# Fitting a nanobody to a bacterial cytotoxin

Near the N-terminus of a bacterial cytotoxin, a glutamate sat on a strand just after a phenylalanine and a leucine, putting a negative charge beside a greasy patch. This site was the target for a nanobody of 122 residues. Every structure and every change in binding described here came from computation, not measurement.

Target sequence: MNFLETPRFKRAYKSLPEEAKERVKTSLRMLAVNPKHPSLHVKKIKGARDIWEARAGLDYRVTFQIVRDYFILRNVGHHDPTLRNP

Starting nanobody: EVQLVESGGGLVQPGGSLRLSCAASGFSLSESDMGWFRQAPGQEREFVAWIFAVLDLTYYSDSAKGRFTISRDNAKNTVYLQMNSLKPEDTGVYFCAKFEVGSPLDKFFGSWGQGTQVTVSS

Predicted complex (target, then binder):
Amino acid sequence: MNFLETPRFKRAYKSLPEEAKERVKTSLRMLAVNPKHPSLHVKKIKGARDIWEARAGLDYRVTFQIVRDYFILRNVGHHDPTLRNP
Amino acid sequence: EVQLVESGGGLVQPGGSLRLSCAASGFSLSESDMGWFRQAPGQEREFVAWIFAVLDLTYYSDSAKGRFTISRDNAKNTVYLQMNSLKPEDTGVYFCAKFEVGSPLDKFFGSWGQGTQVTVSS
């Protein structure tokens, strides 16, 4: 249930448009309450064991690891660039 | 050098309030994720509250929700924990912590204060 921000996530988040920042915050609030919420489409990323993705609106993705009871936020951005560097 | 100094603990009756302070030096609070943990004798440190720098969100443990509020004052480089409706179960040493991404993944907190004692007793 707890999030931790990596330096890479912080930099990526700061570079987002304000509208995208709000969508990301909304998705993270939903992830903290119910990671199985259907709008999040949480799934593992192929080829990167222990790295997961969630949707933040249609165009954006957040990547994270799950370690014990922490979600470690790794990256955020548009779909293709984010999943190339999760 | 990074330093975290907690203050504001003390002895209080059940139902009372305390405001803890964590004065930070050696880094900018505005860019750091910070939190409060507590430890009773013979127990592991447990999470109490967390405040993010960039996401501008706060989180609380189930035992803290509705009673405690974490906040910060970037001008004073200080993080606070306002504790209301205190119970004997809240007794313990309260530590301020700074998040640092380190090796290995299970050691996310690299800097801790010395702690401040909170005792809730009738």

Numbering runs sequentially along each chain, without an antibody scheme. In the starting model, the binder's CDR2 loop lay across that glutamate, Glu5, and the neighboring helices. CDR1 formed a salt bridge with target Lys14, while CDR3 reached target Leu4, Val67 and Tyr70. Each variant carried mutations in the nanobody and was compared with its parent, the best design up to that point.

## 1. Val101Pro

Val101, in CDR3, rested against target Thr6. Basically, Val101Pro pushed predicted binding downward, and the parent stayed. The variant could not be placed reliably on the target, so contacts offered no explanation.

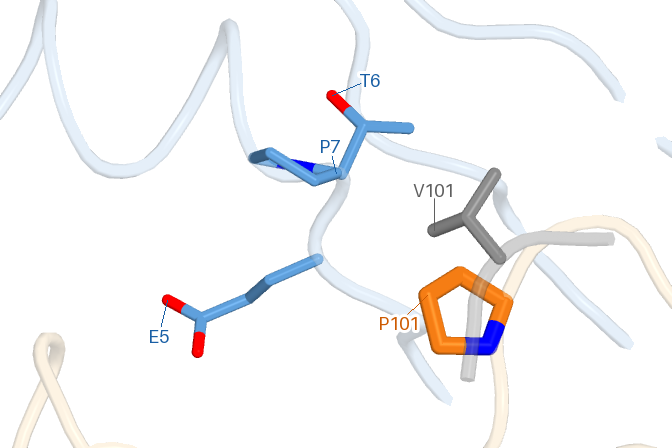
Val101Pro near target Glu5, Thr6 and Pro7, with the old side chain gray, the new one orange and target residues blue. Only one of the repeated predictions is pictured each time, with dashes for its possible hydrogen bonds; only those that persist from model to model count as bonds in the text.

## 2. Val101Ala

Alanine shortened the same side chain beside target Thr6. There was reason to expect that Val101Ala made binding weaker, and it was dropped. Again no dependable complex emerged. Valine may have helped seat this version of the loop.

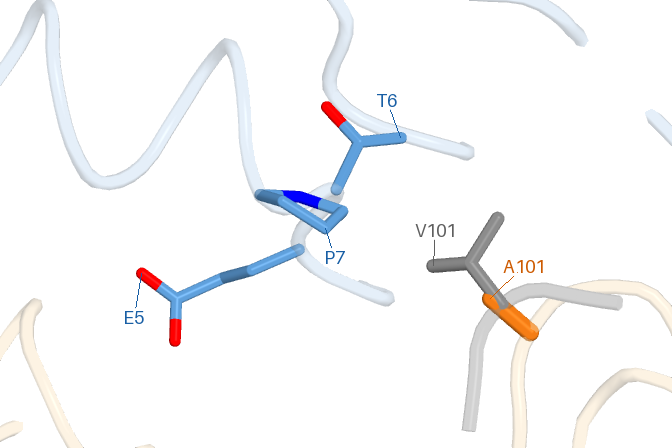
Val101Ala beside target Glu5, Thr6 and Pro7.

## 3. Glu31Gly + Val54Tyr + Leu55Asp

Glu31 made the salt bridge to target Lys14. Val54 touched target Lys10, Tyr13 and Lys14, and Leu55 met Glu5, Phe9, Tyr13 and Leu28. With these three mutations, predicted binding suffered, and the parent remained.

The binding geometry became uncertain. Losing a salt bridge and putting an acid among hydrophobic residues were both plausible costs, though neither was isolated.

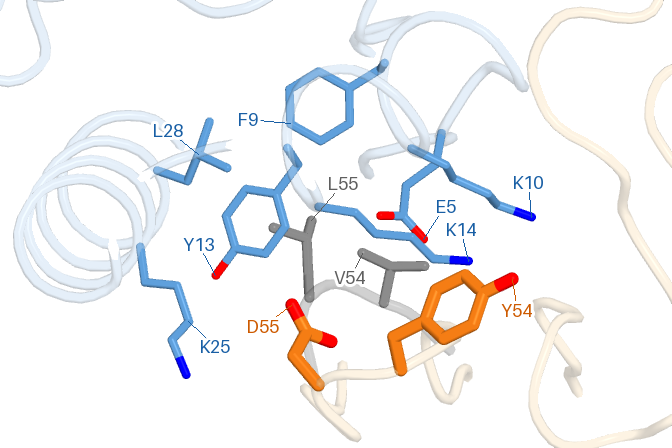
Leu55Asp and Val54Tyr laid onto the parent's pose, with target Glu5, Phe9, Tyr13, Lys14 and Leu28.

## 4. Leu105Tyr

Leu105, in CDR3, only grazed target Gln65 and Ile72. Leu105Tyr was predicted to make the nanobody a tighter binder, and this variant became the parent.

Tyrosine lay against target Thr6 and Arg74, suggesting that its longer ring spanned a gap leucine could not. Elsewhere, binder Tyr59 gained packing and a hydrogen bond with target Met1, while binder Phe108 lost target Ile72.

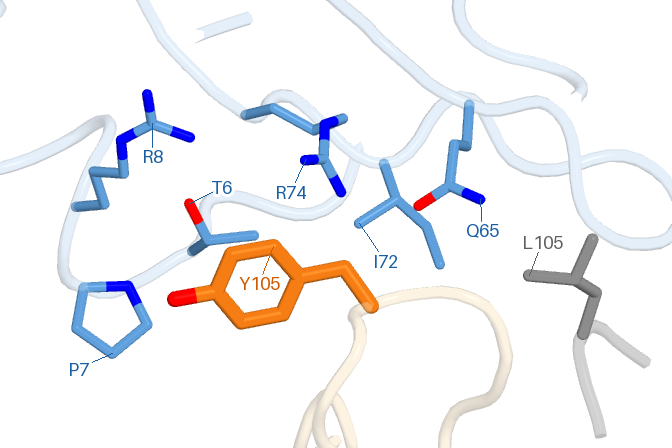
Leu105Tyr with the old binder laid onto the new pose, near target Thr6, Gln65, Ile72 and Arg74.

## 5. Asp33Ala + Leu55Val + Phe108Val

Asp33, in CDR1, hydrogen-bonded to the backbone of target Glu5 but sat close to its negative charge. Leu55 also touched Glu5 and the helices, and Phe108 covered target Leu4, Val67, Arg68 and Tyr70. Introducing the three smaller residues greatly raised predicted affinity, and all were carried forward.

Ala33 only brushed the target. Val55 fitted among target Phe9, Tyr13, Lys25 and Leu28, and Val108 kept Leu4, Val67 and Tyr70. Binder Trp50 gained target Asn2 and Phe3, hydrogen-bonding to the latter's backbone, although some contacts vanished, including that of Tyr105 with target Arg74. Less repulsion and less bulk may have allowed a closer fit, but no single mutation could be credited.

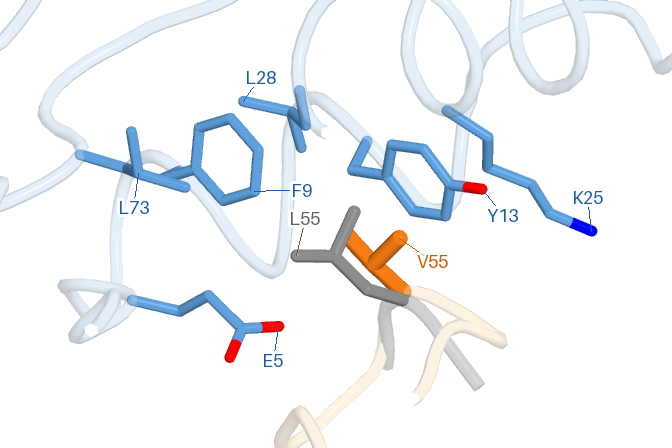
Leu55Val among target Glu5, Phe9, Tyr13, Lys25 and Leu28.

## 6. Val108Ile

Val108 sat on target Leu4, Val67 and Tyr70. Basically, Val108Ile left predicted binding where it was, and the parent stayed. Isoleucine touched the same three residues, so its extra carbon apparently added little.

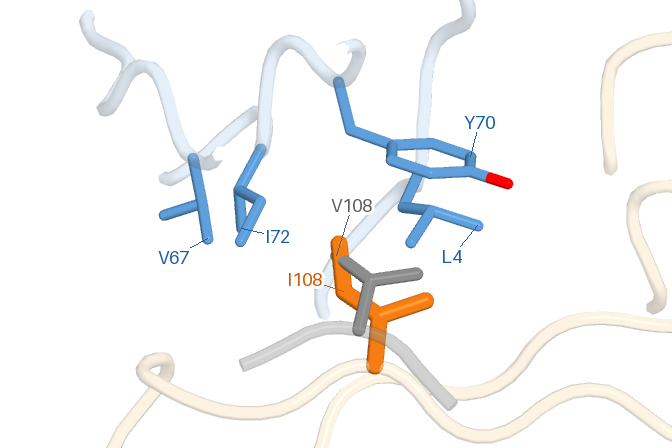
Val108Ile with target Leu4, Val67, Tyr70 and Ile72.

## 7. Val101Pro + Asp106Asn

Val101 now contacted target Leu4 and Ile72, while Asp106 skimmed Val67. There was reason to expect that the pair made binding neither stronger nor weaker, and it was not kept.

Both new residues preserved those contacts, and binder Glu31 gained a salt bridge to target Lys10. Proline had been costly in the starting design, so its effect probably depended on the loop's surroundings.

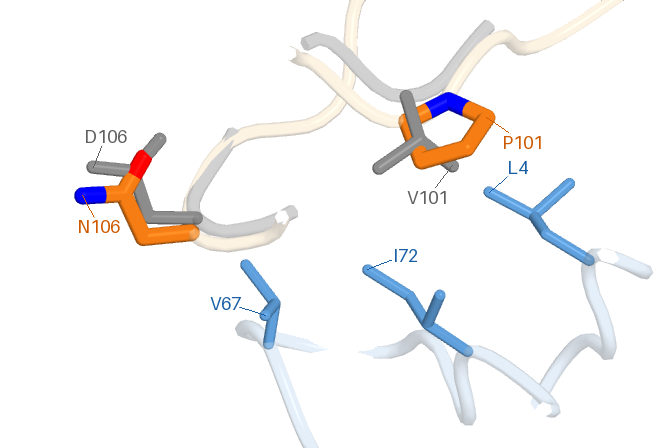
Val101Pro and Asp106Asn near target Leu4, Val67 and Ile72.

## 8. Tyr59Trp + Tyr105Arg

Tyr59 touched target Ala32. Tyr105 lay on target Thr6 and Ile72 and made a backbone hydrogen bond to Gln65. On the matter of this pair, modelled binding suffered, so the parent was retained.

Trp59 still reached Ala32, but Arg105 found no lasting partner. Losing the tyrosine's contacts was the likelier cost, despite a new salt bridge between binder Asp106 and target Arg74.

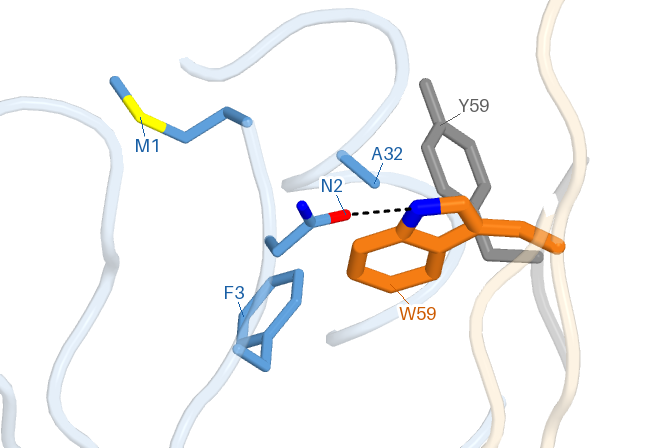
Tyr59Trp beside target Met1, Asn2, Phe3 and Ala32.

## 9. Asp106Asn

Asp106 had only a glancing contact with target Val67. By itself, Asp106Asn was expected to make the binder neither tighter nor looser, and aspartate stayed. Asparagine was equally peripheral, suggesting that the charge here mattered little.

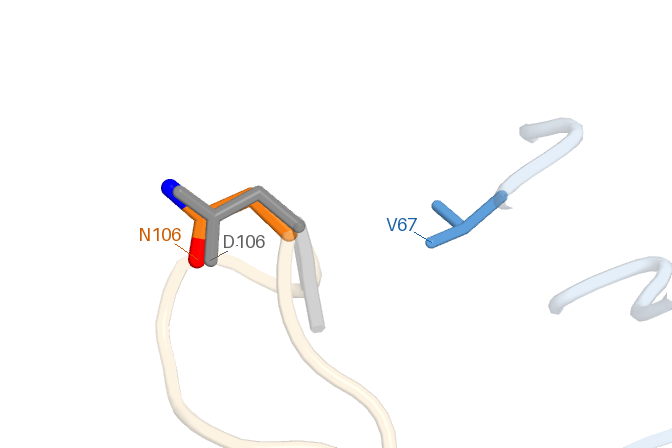
Asp106Asn next to target Val67.

## 10. Leu57Glu

Leu57, in CDR2, lightly touched Lys25, Leu28 and Arg29 on a target helix. Introducing Leu57Glu sharply lowered predicted affinity, and it was discarded.

No reliable pose was found. Nearby lysine and arginine might seem to invite an acid, but their long stems are hydrocarbon, and together with Leu28 they may have favored a nonpolar neighbor.

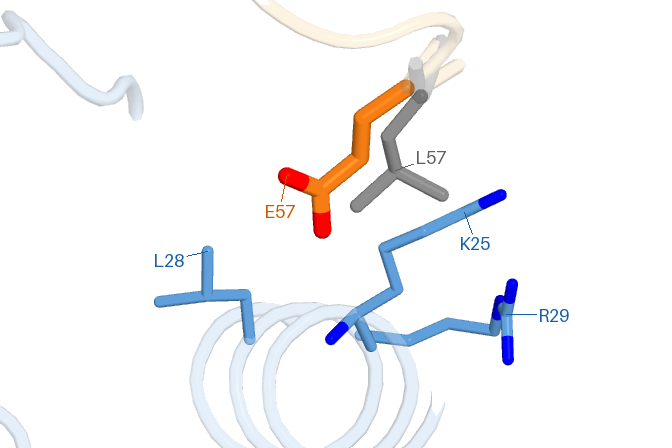
Leu57Glu laid onto the parent's pose, facing target Lys25, Leu28 and Arg29.

## 11. Phe52Asp + Leu57Phe

Phe52 rested on target Phe3 and Glu5, while Leu57 bordered the helix. Basically, the two mutations pushed computed binding far downward, and the parent stood.

The complex could not be modelled with confidence. Aspartate may have removed hydrophobic cover while repelling Glu5, although the ring at position 57 could also have contributed.

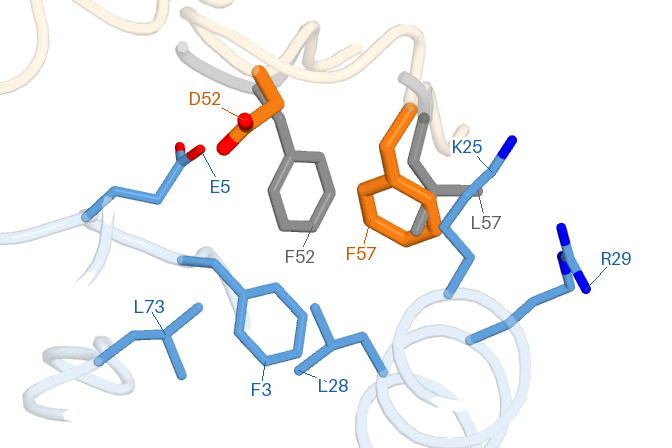
Phe52Asp and Leu57Phe laid onto the parent's pose, with target Phe3, Glu5, Leu28 and Arg29.

## 12. Phe52Met + Phe99Ile

Phe52 still covered target Phe3 and Glu5, and Phe99, in CDR3, met Leu4 and Tyr70. There was reason to expect that replacing both rings made binding stronger, and this became the parent.

Met52 and Ile99 kept the same partners. Binder Trp50 shifted its packing from target Phe3 to Tyr70, and binder Val101 lost target Leu4. Slimmer hydrophobic side chains perhaps let Trp50 settle more comfortably, but their separate contributions were unknown.

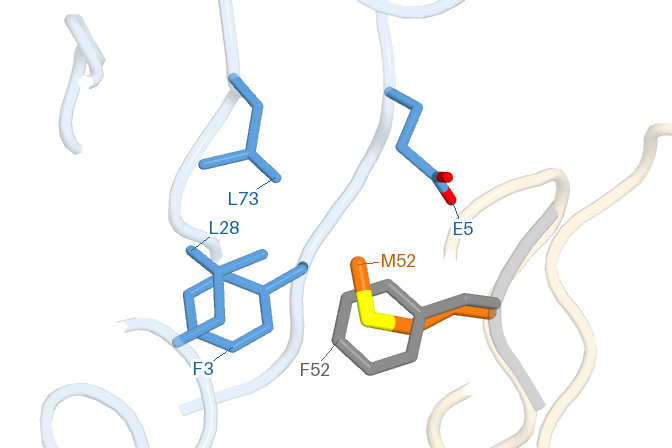
Phe52Met among target Phe3, Glu5, Leu28 and Leu73.

## 13. Val54Tyr

Val54 nestled against target Lys10, Tyr13 and Lys14, with a backbone hydrogen bond to Glu5. With Val54Tyr, predicted binding suffered, and valine was retained. Tyrosine kept all those contacts, so they did not explain the loss, though crowding was possible.

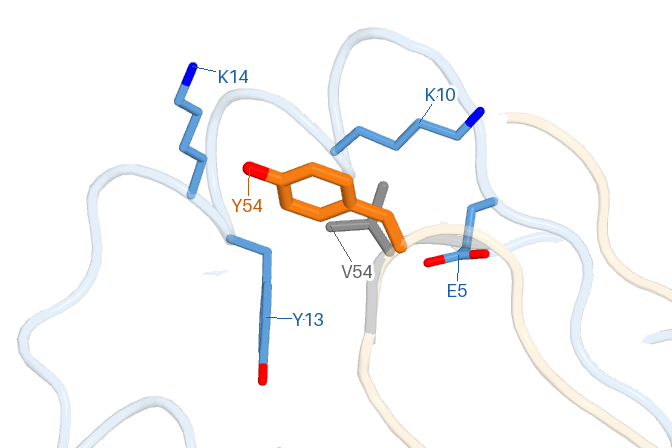
Val54Tyr against target Glu5, Lys10, Tyr13 and Lys14.

## 14. Trp50Ile + Val55Phe + Asp56Glu

Trp50 touched target Asn2, Leu4 and Tyr70 and hydrogen-bonded to the backbone of Phe3. Val55 sat between the target helices, and Asp56 just reached target Lys25. The combination was predicted to make a far looser binder and was set aside.

No trustworthy pose remained. Isoleucine cannot supply tryptophan's side-chain hydrogen bond, and phenylalanine may have overfilled the space at position 55.

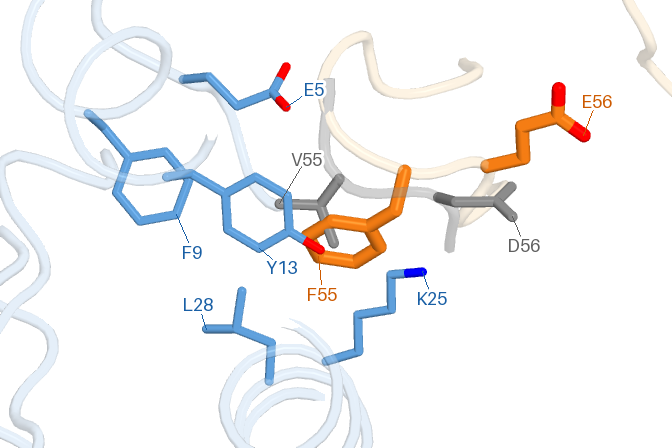
Val55Phe and Asp56Glu laid onto the parent's pose, near target Phe9, Tyr13, Lys25 and Leu28.

## 15. Val108Ile

In the current parent, Val108 still touched target Leu4, Val67 and Tyr70. Introducing Val108Ile kept predicted affinity about level, so valine stayed. Isoleucine added target Arg68, but binder Tyr105 lost its backbone hydrogen bond to target Gln65, possibly an even trade.

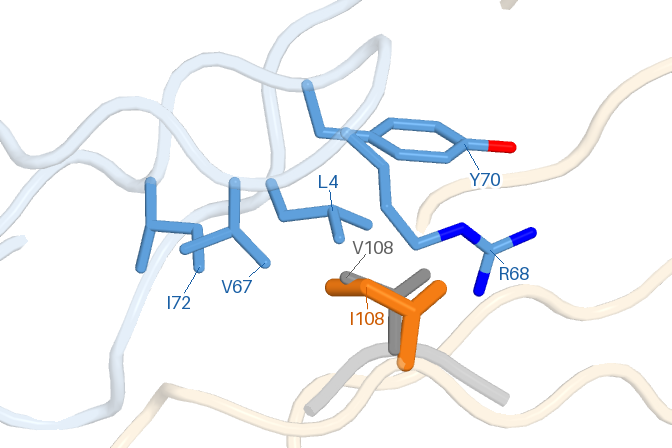
Val108Ile with target Leu4, Val67, Arg68 and Tyr70.

## 16. Ile99Val + Val108Ile

Ile99 and Val108 shared target Leu4 and Tyr70. Basically, swapping their side chains moved computed binding neither way, and the parent remained.

Val99 held both contacts, while Ile108 added packing and a backbone hydrogen bond to target Arg68. This patch seemed to accept either branched residue, and extra contacts brought no clear benefit.

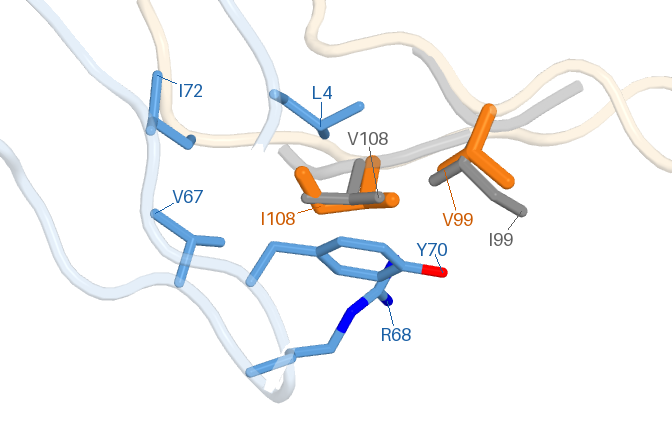
Ile99Val and Val108Ile near target Leu4, Val67, Arg68 and Tyr70.

## 17. Ala53Asn + Val55Ile + Leu57Tyr

Ala53 and Val55 both made backbone hydrogen bonds to target Glu5. Val55 and Leu57 shared target Leu28, and Leu57 also lay against Arg29. On the matter of this trio, predicted binding suffered badly, and none was kept.

Asn53 lost its hydrogen bond, while Ile55 retained its own. Tyr57 touched target Phe3 and Arg29, but neither it nor Ile55 covered Leu28. The bulkier loop probably sat less well, even though binder Tyr59 regained target Met1.

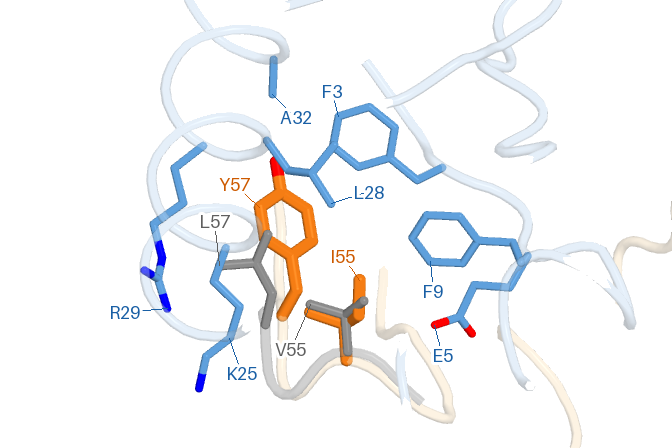
Val55Ile and Leu57Tyr with target Phe3, Glu5, Phe9, Leu28 and Arg29.

## 18. Ala53Lys

Ala53 engaged target Glu5 through a backbone hydrogen bond. Ala53Lys was expected to make the nanobody a looser binder, and alanine stayed.

Despite its opposite charge, lysine only grazed Glu5, and the hydrogen bond disappeared, while binder Leu57 picked up target Phe3. As with asparagine, a larger side chain may have displaced the backbone.

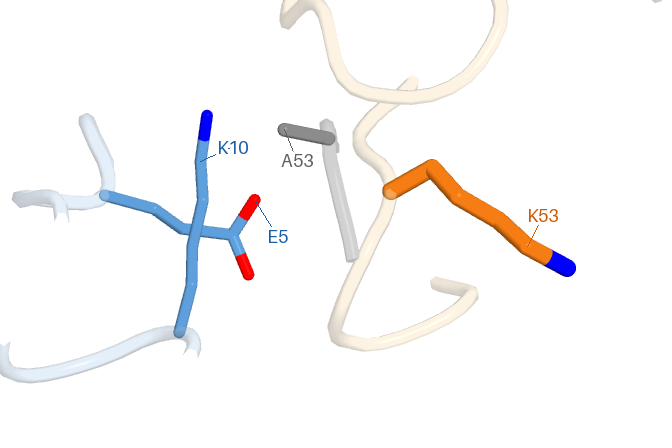
Ala53Lys beside target Glu5 and Lys10.

## 19. Glu100Asp

Glu100, in CDR3, scarcely reached target Leu4. Introducing Glu100Asp left predicted affinity essentially unchanged, and the parent was kept. Aspartate made no persistent contact, and binder Val108 lost target Leu4. Position 100 apparently contributed little directly.

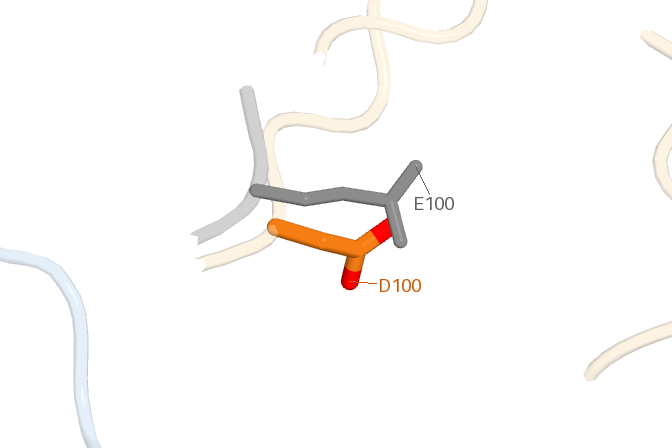
Glu100Asp, with no target residue close enough to be drawn.

## What this target wants from a binder

The best design was variant 12, carrying Asp33Ala + Phe52Met + Leu55Val + Phe99Ile + Leu105Tyr + Phe108Val. It had a confidently modelled interface and was predicted to bind far better than the start.

Final nanobody: EVQLVESGGGLVQPGGSLRLSCAASGFSLSESAMGWFRQAPGQEREFVAWIMAVVDLTYYSDSAKGRFTISRDNAKNTVYLQMNSLKPEDTGVYFCAKIEVGSPYDKVFGSWGQGTQVTVSS

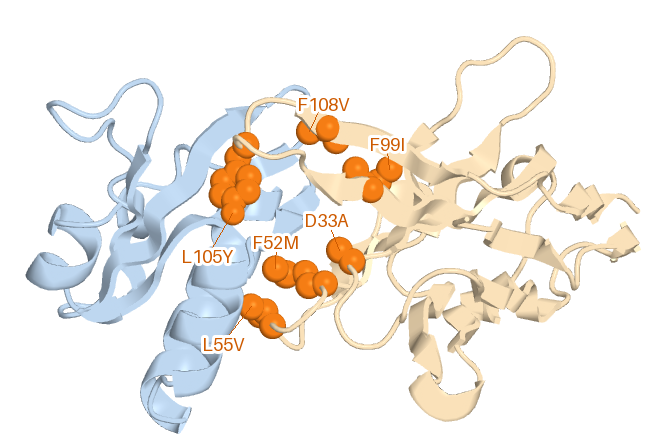
The final complex, with the target pale blue, the binder pale orange and side chains that differ from the start as orange spheres.

The predictions favored meeting target Glu5 with backbone hydrogen bonds from a compact CDR2 built on Ala53, Val54 and Val55, with uncharged Ala33 and Met52 nearby. The two valines and Leu57 supplied nonpolar surface for the helices, and Glu31 paired with target Lys14. Aromatic Trp50 and Tyr59 hydrogen-bonded to the backbone of target Phe3.

In CDR3, they favored modest branched hydrophobic residues at 99 and 108, over the patch formed by target Leu4, Val67 and Tyr70, and a tyrosine at 105 reaching target Thr6 and Ile72. Binder positions 100 and 106 tolerated conservative changes.

They argued against enlarging positions 53 and 54 or placing glutamate at 57. With less certainty, because these mutations came in groups, they also disfavored acids at 52 or 55, a ring at 55, and giving up Trp50 or Tyr105.